Mutations in a minibinder against a clostridial head-tail adaptor protein

The starting design was a helical minibinder of 79 residues, and it had no well-defined position on its target, a head-tail adaptor protein from Clostridia. All structures and binding changes described here were computed, not measured.

Target sequence: MDISALNSRITIQKSNSVCDEVGNYTLRWEDYFSCYATISNASGGEDEKGDVAENESLSFTVRYCKKAVGVNSTEYRISFNNKTYNIKYVDLMGFKKKSIKFKAELVV

Starting binder sequence: SMKKFKKYLNGDKESQKKGIKFLRSLFAKILSKEQKKELDEYIKEGDLINAILFLPQLALDGTPEQQKEADKIFKELNQ

Here is the predicted structure of the unmutated complex.
């Protein structure tokens, strides 16, 4: 277990479609809630250049709660350390109501 | 004490249990009976991820008293 869990505060953001007066829709990201997470690297390949320039994929494990259970990969993303991560996979850990894991990729 | 706590959390699973129990003792007076029971169950079952995440979450969604005390404790722990 990584001690950084005590300092790894993340913010989950929710997208909202906003319709303007002409009928056009734009995406707007709003803070949905913040929580602490344990964070691990999910990268496993040595594709492309073989350089480890930065961690492009992270796994965020958060405590089970009502708001976290509703998070999905299409309407939510994660903000952490002034970077944004798109959620690619949500693991409910067998629905045991203990923790939830988000597999996410850095947005460039 | 606080440096000893961080050393426990970086150790093996048994050391991590000791660190979590220390952290719980710092929160003892502000945790509800139900919260104490839930946290103690995580520790007993070896679910250390839920145990370590339980207490810092109070700084964000606990009662005002819990939030204030959690902020104080974690500020001291991170020095």
């Amino acid at each position: 277990m990584d001690i950084s869990a005590l300092n790894s505060r993340i913010t989950i953001q929710k997208s909202n479609s906003v319709c303007d007066e002409v009928g056009n829709y734009t995406l707007r990201w709003e803070d949905y809630f913040s929580c602490y997470a344990t964070i691990s690297n999910a990268s496993g390949g040595e594709d492309e250049k073989g350089d480890v320039a930065e961690n492009e994929s992270l796994s965020f494990t958060v405590r089970y709660c009502k708001k976290a259970v509703g998070v999905n990969s299409t309407e939510y993303r994660i903000s952490f350390n002034n970077k944004t991560y798109n959620i690619k996979y949500v693991d409910l850990m067998g629905f045991k109501k203990k923790s939830i894991k988000f597999k996410a990729e850095l947005v460039v | 004490s606080m440096k000893k706590f961080k050393k426990y959390l970086n150790g093996d699973k048994e050391s991590q249990k000791k660190g979590i129990k220390f952290l719980r003792s710092l929160f003892a007076k502000i945790l509800s009976k139900e919260q104490k029971k839930e946290l103690d169950e995580y520790i007993k079952e070896g679910d250390l991820i839920n145990a370590i995440l339980f207490l810092p979450q109070l700084a964000l969604d606990g009662t005002p008293e819990q939030q204030k005390e959690a902020d104080k404790i974690f500020k001291e722990l991170n020095q």

Each variant was made from the best design so far, called the baseline, and compared with it. All mutations were in the binder.

The first variant combined K6I in helix 1 with P56Q and L60G in helix 4. Without a settled starting pose, the old residues had no assignable contacts. The predicted effect on binding was a probable wash. The variant could not be placed reliably either, and the starting design remained the baseline.

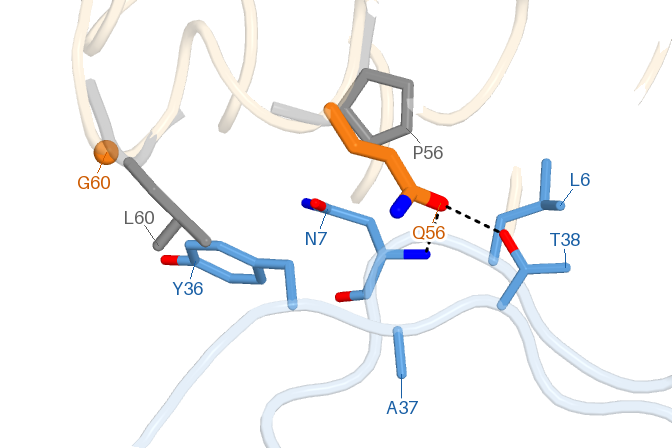
P56Q and L60G near target Leu6, Asn7 and Tyr36, with the old binder laid onto the new pose, old side chains in gray, new ones in orange and target residues in blue. Here and below, any dashes link polar atoms that lie close in one sampled model; the discussion ignores those that don't recur across predictions.

N50D placed a negative charge on helix 4, where Asn50 had no defined partner. Put simply, the mutation was predicted to make the binder stick less tightly. Its position remained uncertain, so no contacts could explain the decline, and the variant was set aside.

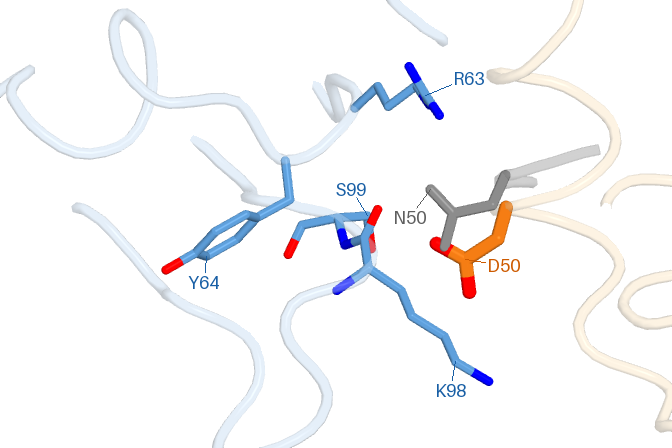
N50D with target Arg63, Tyr64, Lys98 and Ser99.

I52N and A59E replaced two nonpolar residues of helix 4, neither with assignable contacts. Together they rendered the binder more potent in predicted binding. A defined pose emerged in which binder Asn52 lay against target Leu6 and hydrogen-bonded to its backbone and to target Asn7, while binder Glu59 formed a salt bridge with target Arg9. These polar pairings may have fixed the helix in one orientation, although neither mutation was tested alone. Both were carried forward.

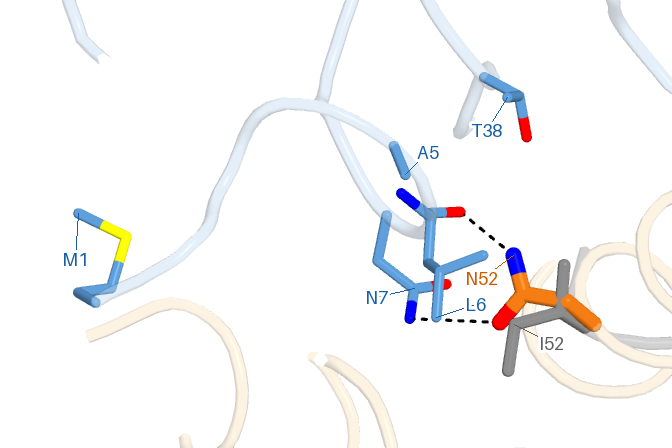
I52N with target Leu6, Asn7 and Thr38.

The next variant carried E41K in helix 3 and N50D and P56N in helix 4. Binder Glu41 had no persistent contact, Asn50 rested against target Lys98, and Pro56 against target Tyr36. The computed result was a probable improvement, and all three entered the baseline. Lys41 still had no regular partner. Asp50 kept the Lys98 contact and added a salt bridge to target Lys96 and a hydrogen bond to target Ser99. Asn56 bonded to the target's Leu6 backbone and lay against its Asn7 and Tyr36.

The pose also shifted, bringing binder Met2 and Phe5 onto the target's N-terminal segment at the cost of other contacts, including a salt bridge from binder Glu38 to target Arg63. Since N50D alone had been unfavorable in the starting design, any benefit from it probably depended on a pose that presented it to the lysines.

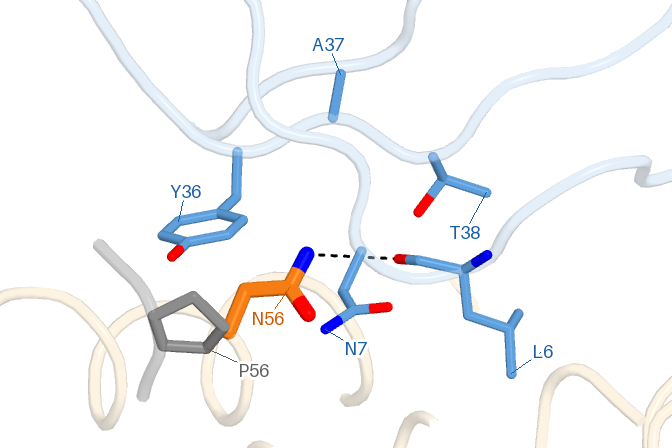
P56N with target Leu6, Asn7 and Tyr36.

L9D and F74A changed two hydrophobic residues. Leu9 in helix 1 had touched target Met1 and Ile3, and Phe74 in helix 5 had touched target Leu6 and Asn7. The pair was predicted to make the binder stick far less tightly, and the baseline was kept. No reliable pose remained. A charge beside nonpolar target residues, the loss of the ring over Leu6, or both could have been responsible.

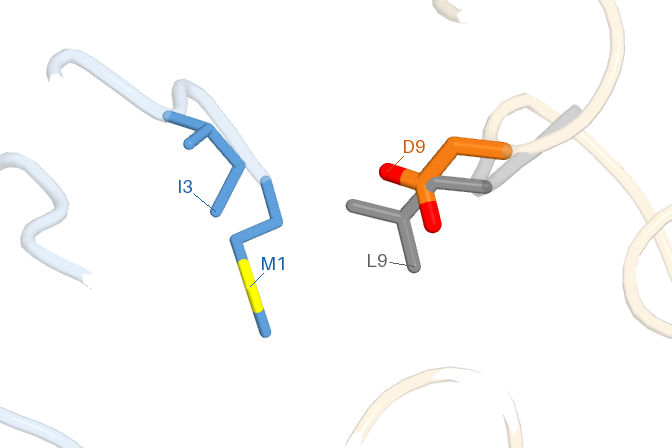
L9D near target Met1 and Ile3, with the variant laid onto the earlier design's pose.

E59Q was paired with F74S. In the baseline, binder Glu59 hydrogen-bonded to target Asn7 and leaned on target Tyr36, while Phe74 covered target Leu6 and Asn7. The mutations rendered the binder less potent in modelled binding and were dropped. Gln59 retained the glutamate's contacts, whereas Ser74 bonded to Asn7 but no longer reached Leu6. Binder Asn52 also lost its packing against Leu6, and binder Asn78 its bond to Asn7. Poorer burial of Leu6 was a plausible cause, though the lost charge could have contributed.

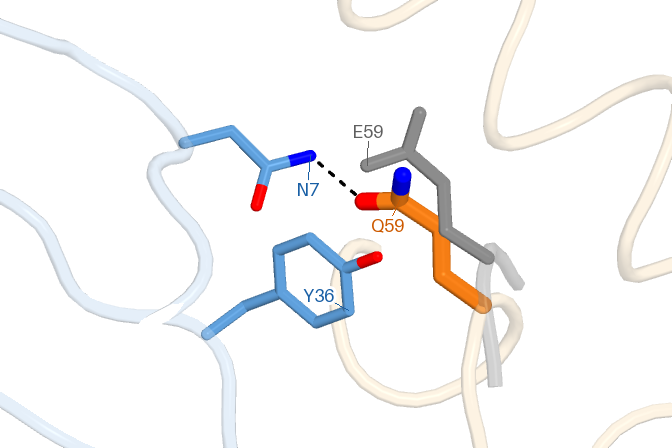
E59Q with target Asn7 and Tyr36.

L9F enlarged the binder side chain that sat against target Met1 and Ile3. The prediction was a probable impairment, and a large one, so Leu9 stayed. Phe9 touched target Ile3 and Leu6 but not Met1, and the salt bridge from binder Lys6 to target Asp2 disappeared along with some neighboring packing. Hydrophobicity alone seemed insufficient here, perhaps because the ring disturbed the fit of helix 1.

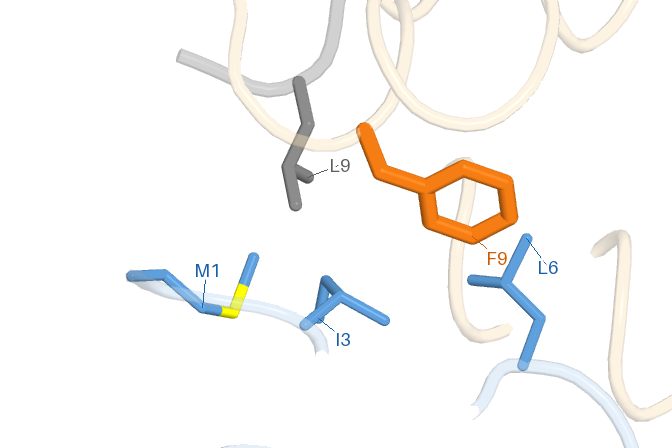
L9F with target Met1, Ile3 and Leu6.

K6I, F54N and E59I were introduced together. Binder Lys6 had paired with target Asp2 and engaged target Ile3 through both packing and a backbone hydrogen bond. Phe54 had lain against target Arg63, and Glu59 against target Asn7 and Tyr36. Put simply, this binder was expected to stick much less tightly, and it was not kept. Ile6 and Ile59 preserved packing but made no polar bonds, and Asn54 only grazed Arg63. New polar contacts from binder positions 50, 52 and 56 apparently did not offset these losses.

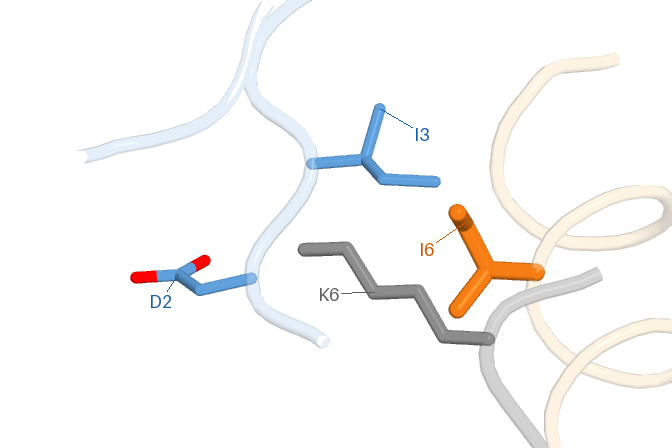
K6I with target Asp2 and Ile3.

N56Q added one methylene to the residue that bonded to the target's Leu6 backbone and nestled against its Asn7 and Tyr36. This rendered the binder far less potent in predicted binding, and Asn56 was retained. The variant had no dependable pose. Because the amide group was unchanged, the result suggested that this site required the shorter reach of asparagine.

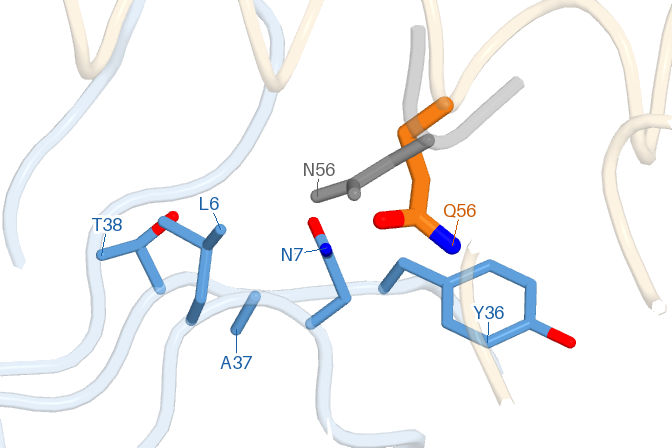
N56Q with target Leu6, Asn7 and Tyr36.

L53I and N56Y altered that same asparagine together with binder Leu53, which had rested on the target strand at Thr61, Val62 and Arg63. The computed effect was a probable, severe impairment, and the baseline stood. The binder could no longer be placed with confidence. Tyrosine may have been too bulky for the asparagine's site, and the β-branched isoleucine may have fitted the strand poorly, but their effects were not separated.

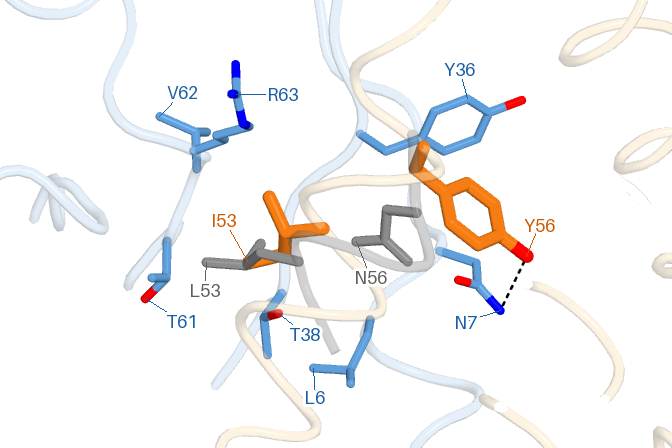
L53I and N56Y with target Leu6, Tyr36, Thr61, Val62 and Arg63.

Q57E and L77R introduced charges where binder Gln57 had touched target Arg63 and where Leu77, in helix 5, had touched target Leu6. They were predicted to make the binder hold on far less tightly and were discarded. No clear pose was found. Glutamate could in principle pair with Arg63, which made an arginine beside the nonpolar Leu6 the likelier problem, though this remained an inference.

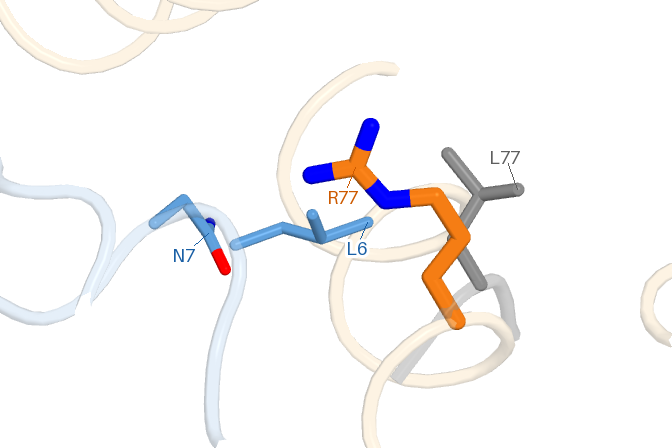
L77R near target Leu6 and Asn7, with the variant laid onto the earlier design's pose.

Another variant combined F5Y, L53H and Q57M. Binder Phe5 had contacted target Leu6, Leu53 the target strand from Thr61 to Arg63, and Gln57 target Arg63. The set rendered the binder much less potent in computed binding and was not adopted. In a shifted pose, Tyr5 touched target Ile3 and Leu6, while binder Met2 lost both. His53 hydrogen-bonded to target Thr38 and Ser99 but gave up Val62 and Arg63, and Met57 scarcely reached Arg63. The new bonds appeared to be a poor exchange for the original packing.

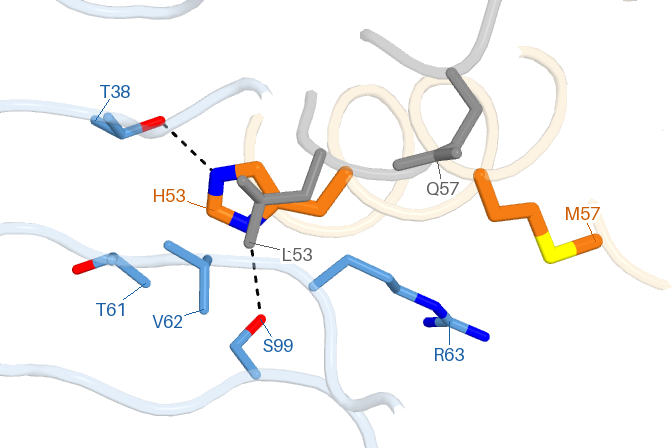
L53H and Q57M with target Thr38, Thr61, Arg63 and Ser99.

L9V, L53M and F74W reshaped three hydrophobic binder residues, which had respectively met the target at Met1 and Ile3, at Thr61 to Arg63, and at Leu6 and Asn7. The modelled outcome was a probable impairment of large size, leaving the baseline unchanged. With no settled pose, the cause could not be localized, although the result suggested that shape mattered at one or more of these sites.

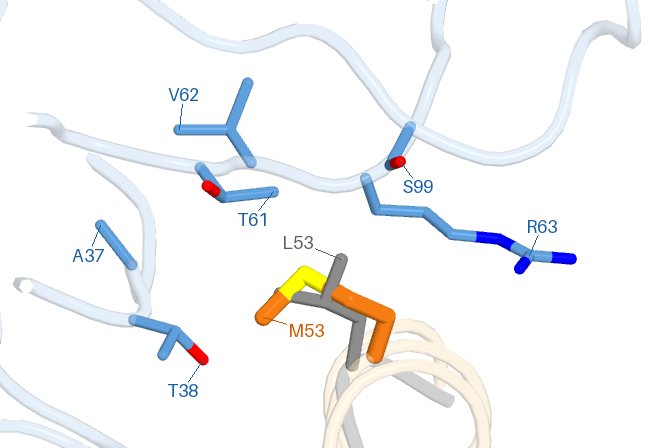
L53M with target Thr38, Thr61, Val62 and Arg63.

D50M removed the carboxylate that had bridged to target Lys96 and bonded to target Ser99 alongside Lys98. In short, the binder was predicted to stick far less tightly, and Asp50 stayed. Met50 kept only the packing against Lys98. The pose moved, and although some contacts formed elsewhere, binder Met2 left target Ile3 and Leu6 and binder Lys6 lost its salt bridge. The aspartate thus seemed to help orient the whole binder.

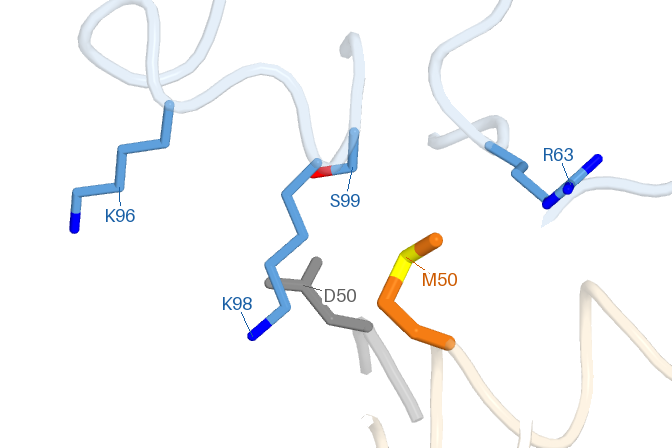
D50M with target Arg63, Lys96, Lys98 and Ser99.

Q57Y, E59H and L60N all lay in helix 4. Gln57 had touched target Arg63, Glu59 had bonded to target Asn7, and both Glu59 and Leu60 had leaned on target Tyr36. The combination rendered the binder less potent in predicted binding and was left behind. Tyr57 stayed against Arg63, His59 hydrogen-bonded to Tyr36 instead of Asn7, and Asn60 bonded to target Arg9. These contacts did not clearly explain the decline.

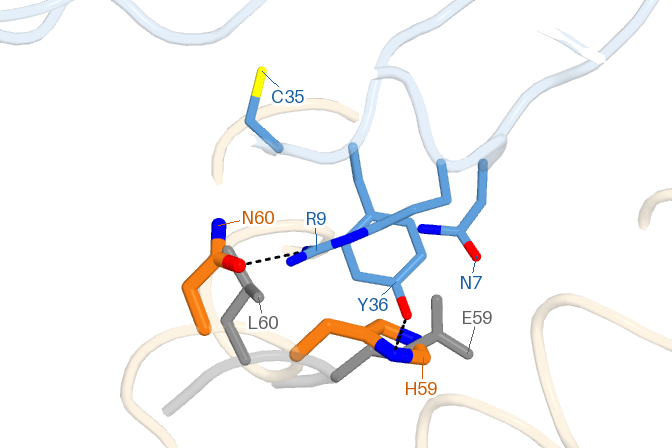
E59H and L60N with target Asn7, Arg9 and Tyr36.

D47P changed a residue in the binder loop before helix 4, where Asp47 had formed a salt bridge with target Lys96. The prediction was a probable, major impairment, and the aspartate was kept. The variant lacked a reliable pose. Proline both removes the charge and restricts the backbone, and either effect could have mattered.

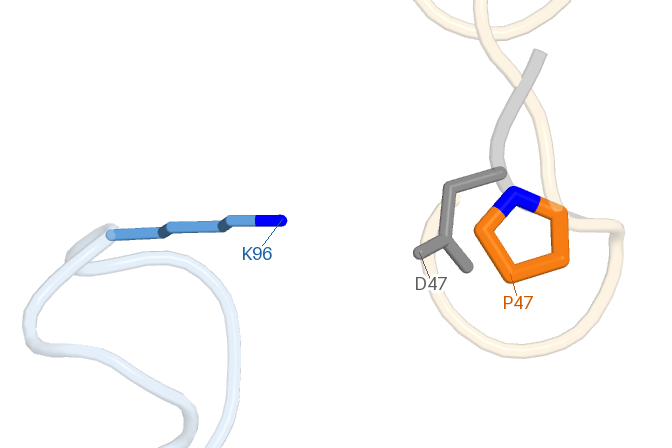
D47P with target Lys96.

K6V replaced only the binder lysine that engaged target Asp2 and Ile3. Put simply, it was expected to make the binder stick much less tightly, so Lys6 remained. No defined pose survived. Like the isoleucine tried earlier, valine can supply neither the salt bridge nor the side-chain hydrogen bond, suggesting that this position needed a long, positively charged residue.

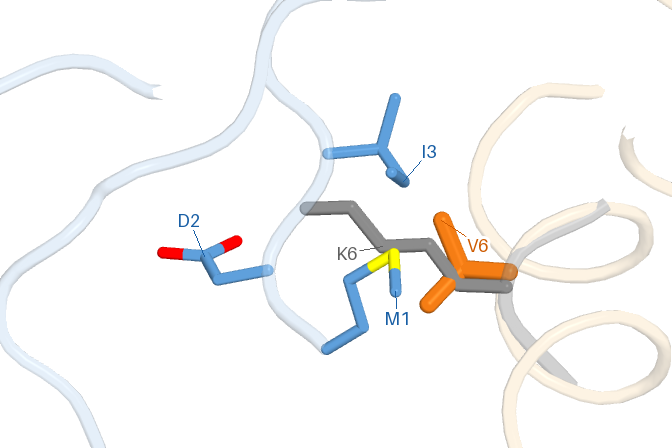
K6V near target Met1, Asp2 and Ile3, with the variant laid onto the earlier design's pose.

D50E lengthened the acidic binder residue that contacted target Lys96, Lys98 and Ser99. It rendered the binder far less potent in modelled binding and was rejected. Glu50 still lay against Lys98 but made neither polar bond, and binder Gln57 lost contact with target Arg63. Taken with D50M, this suggested that the site needed a carboxylate at the distance aspartate provides.

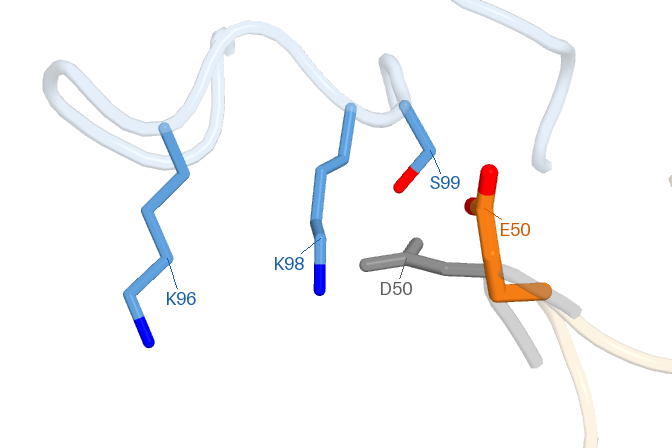
D50E with target Lys96, Lys98 and Ser99.

L60E put an acid in place of the helix 4 leucine that had rested on target Tyr36. The computed effect was a probable improvement, and the variant became the baseline. Glu60 formed a salt bridge with target Arg9, and binder Glu59 gained packing against target Asn7. Pairing with the arginine was apparently worth more than the leucine's contact. Glycine and asparagine, tried here only alongside other mutations, could not have made that charge pair.

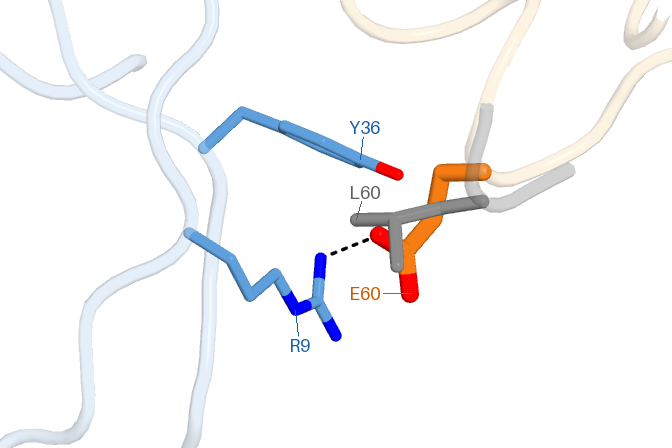
L60E with target Arg9 and Tyr36.

This variant was the best design overall, carrying E41K, N50D, I52N, P56N, A59E and L60E. It had a confidently modelled interface and was predicted to bind far better than the starting design.

Final binder sequence: SMKKFKKYLNGDKESQKKGIKFLRSLFAKILSKEQKKELDKYIKEGDLIDANLFLNQLEEDGTPEQQKEADKIFKELNQ

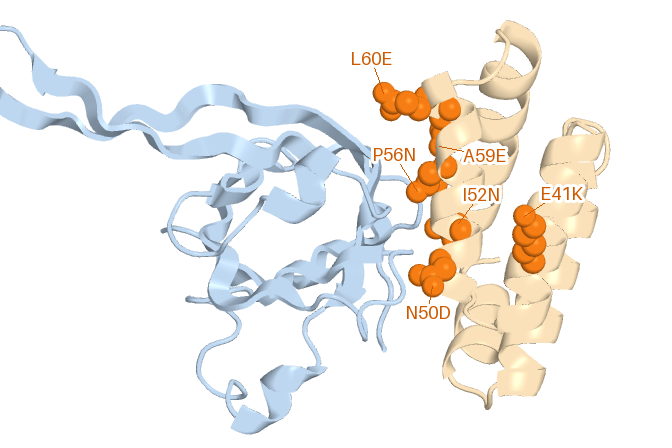
The final complex, with the target in pale blue, the binder in pale orange and side chains that differ from the start as orange spheres.

Overall, the predictions favored a binder that surrounded the target's N-terminal Met1, Ile3 and Leu6 with closely fitted hydrophobic side chains, supplied by Met2, Phe5 and Leu9 in helix 1 and Phe74 and Leu77 in helix 5. Polar bonds secured the same segment. Binder Lys6 paired with target Asp2, binder Asn10 bonded to the Met1 backbone, and binder asparagines at 52, 56 and 78 bonded to the Leu6 backbone.

Along helix 4, the favored arrangement placed Leu53 on the target strand at Thr61 to Arg63, flanked by binder Ile49, Phe54 and Gln57. It also placed glutamate at 59 against target Asn7 and Tyr36, glutamate at 60 opposite target Arg9, and a short aspartate at 50 beside target Lys98 and Ser99. Aspartate was preferred over proline at loop position 47, although the salt bridges to target Lys96 were not evident in the final interface.

The predictions disfavored lengthening Asp50 or Asn56 by even one carbon, putting nonpolar residues at binder positions 6 or 50, and enlarging Leu9 to phenylalanine. Variants that replaced Leu53 or put polar or charged residues at 9, 74 or 77 also fared poorly, though only combinations were tested. Against this target, matching side-chain length and shape appeared to matter as much as matching charge and polarity.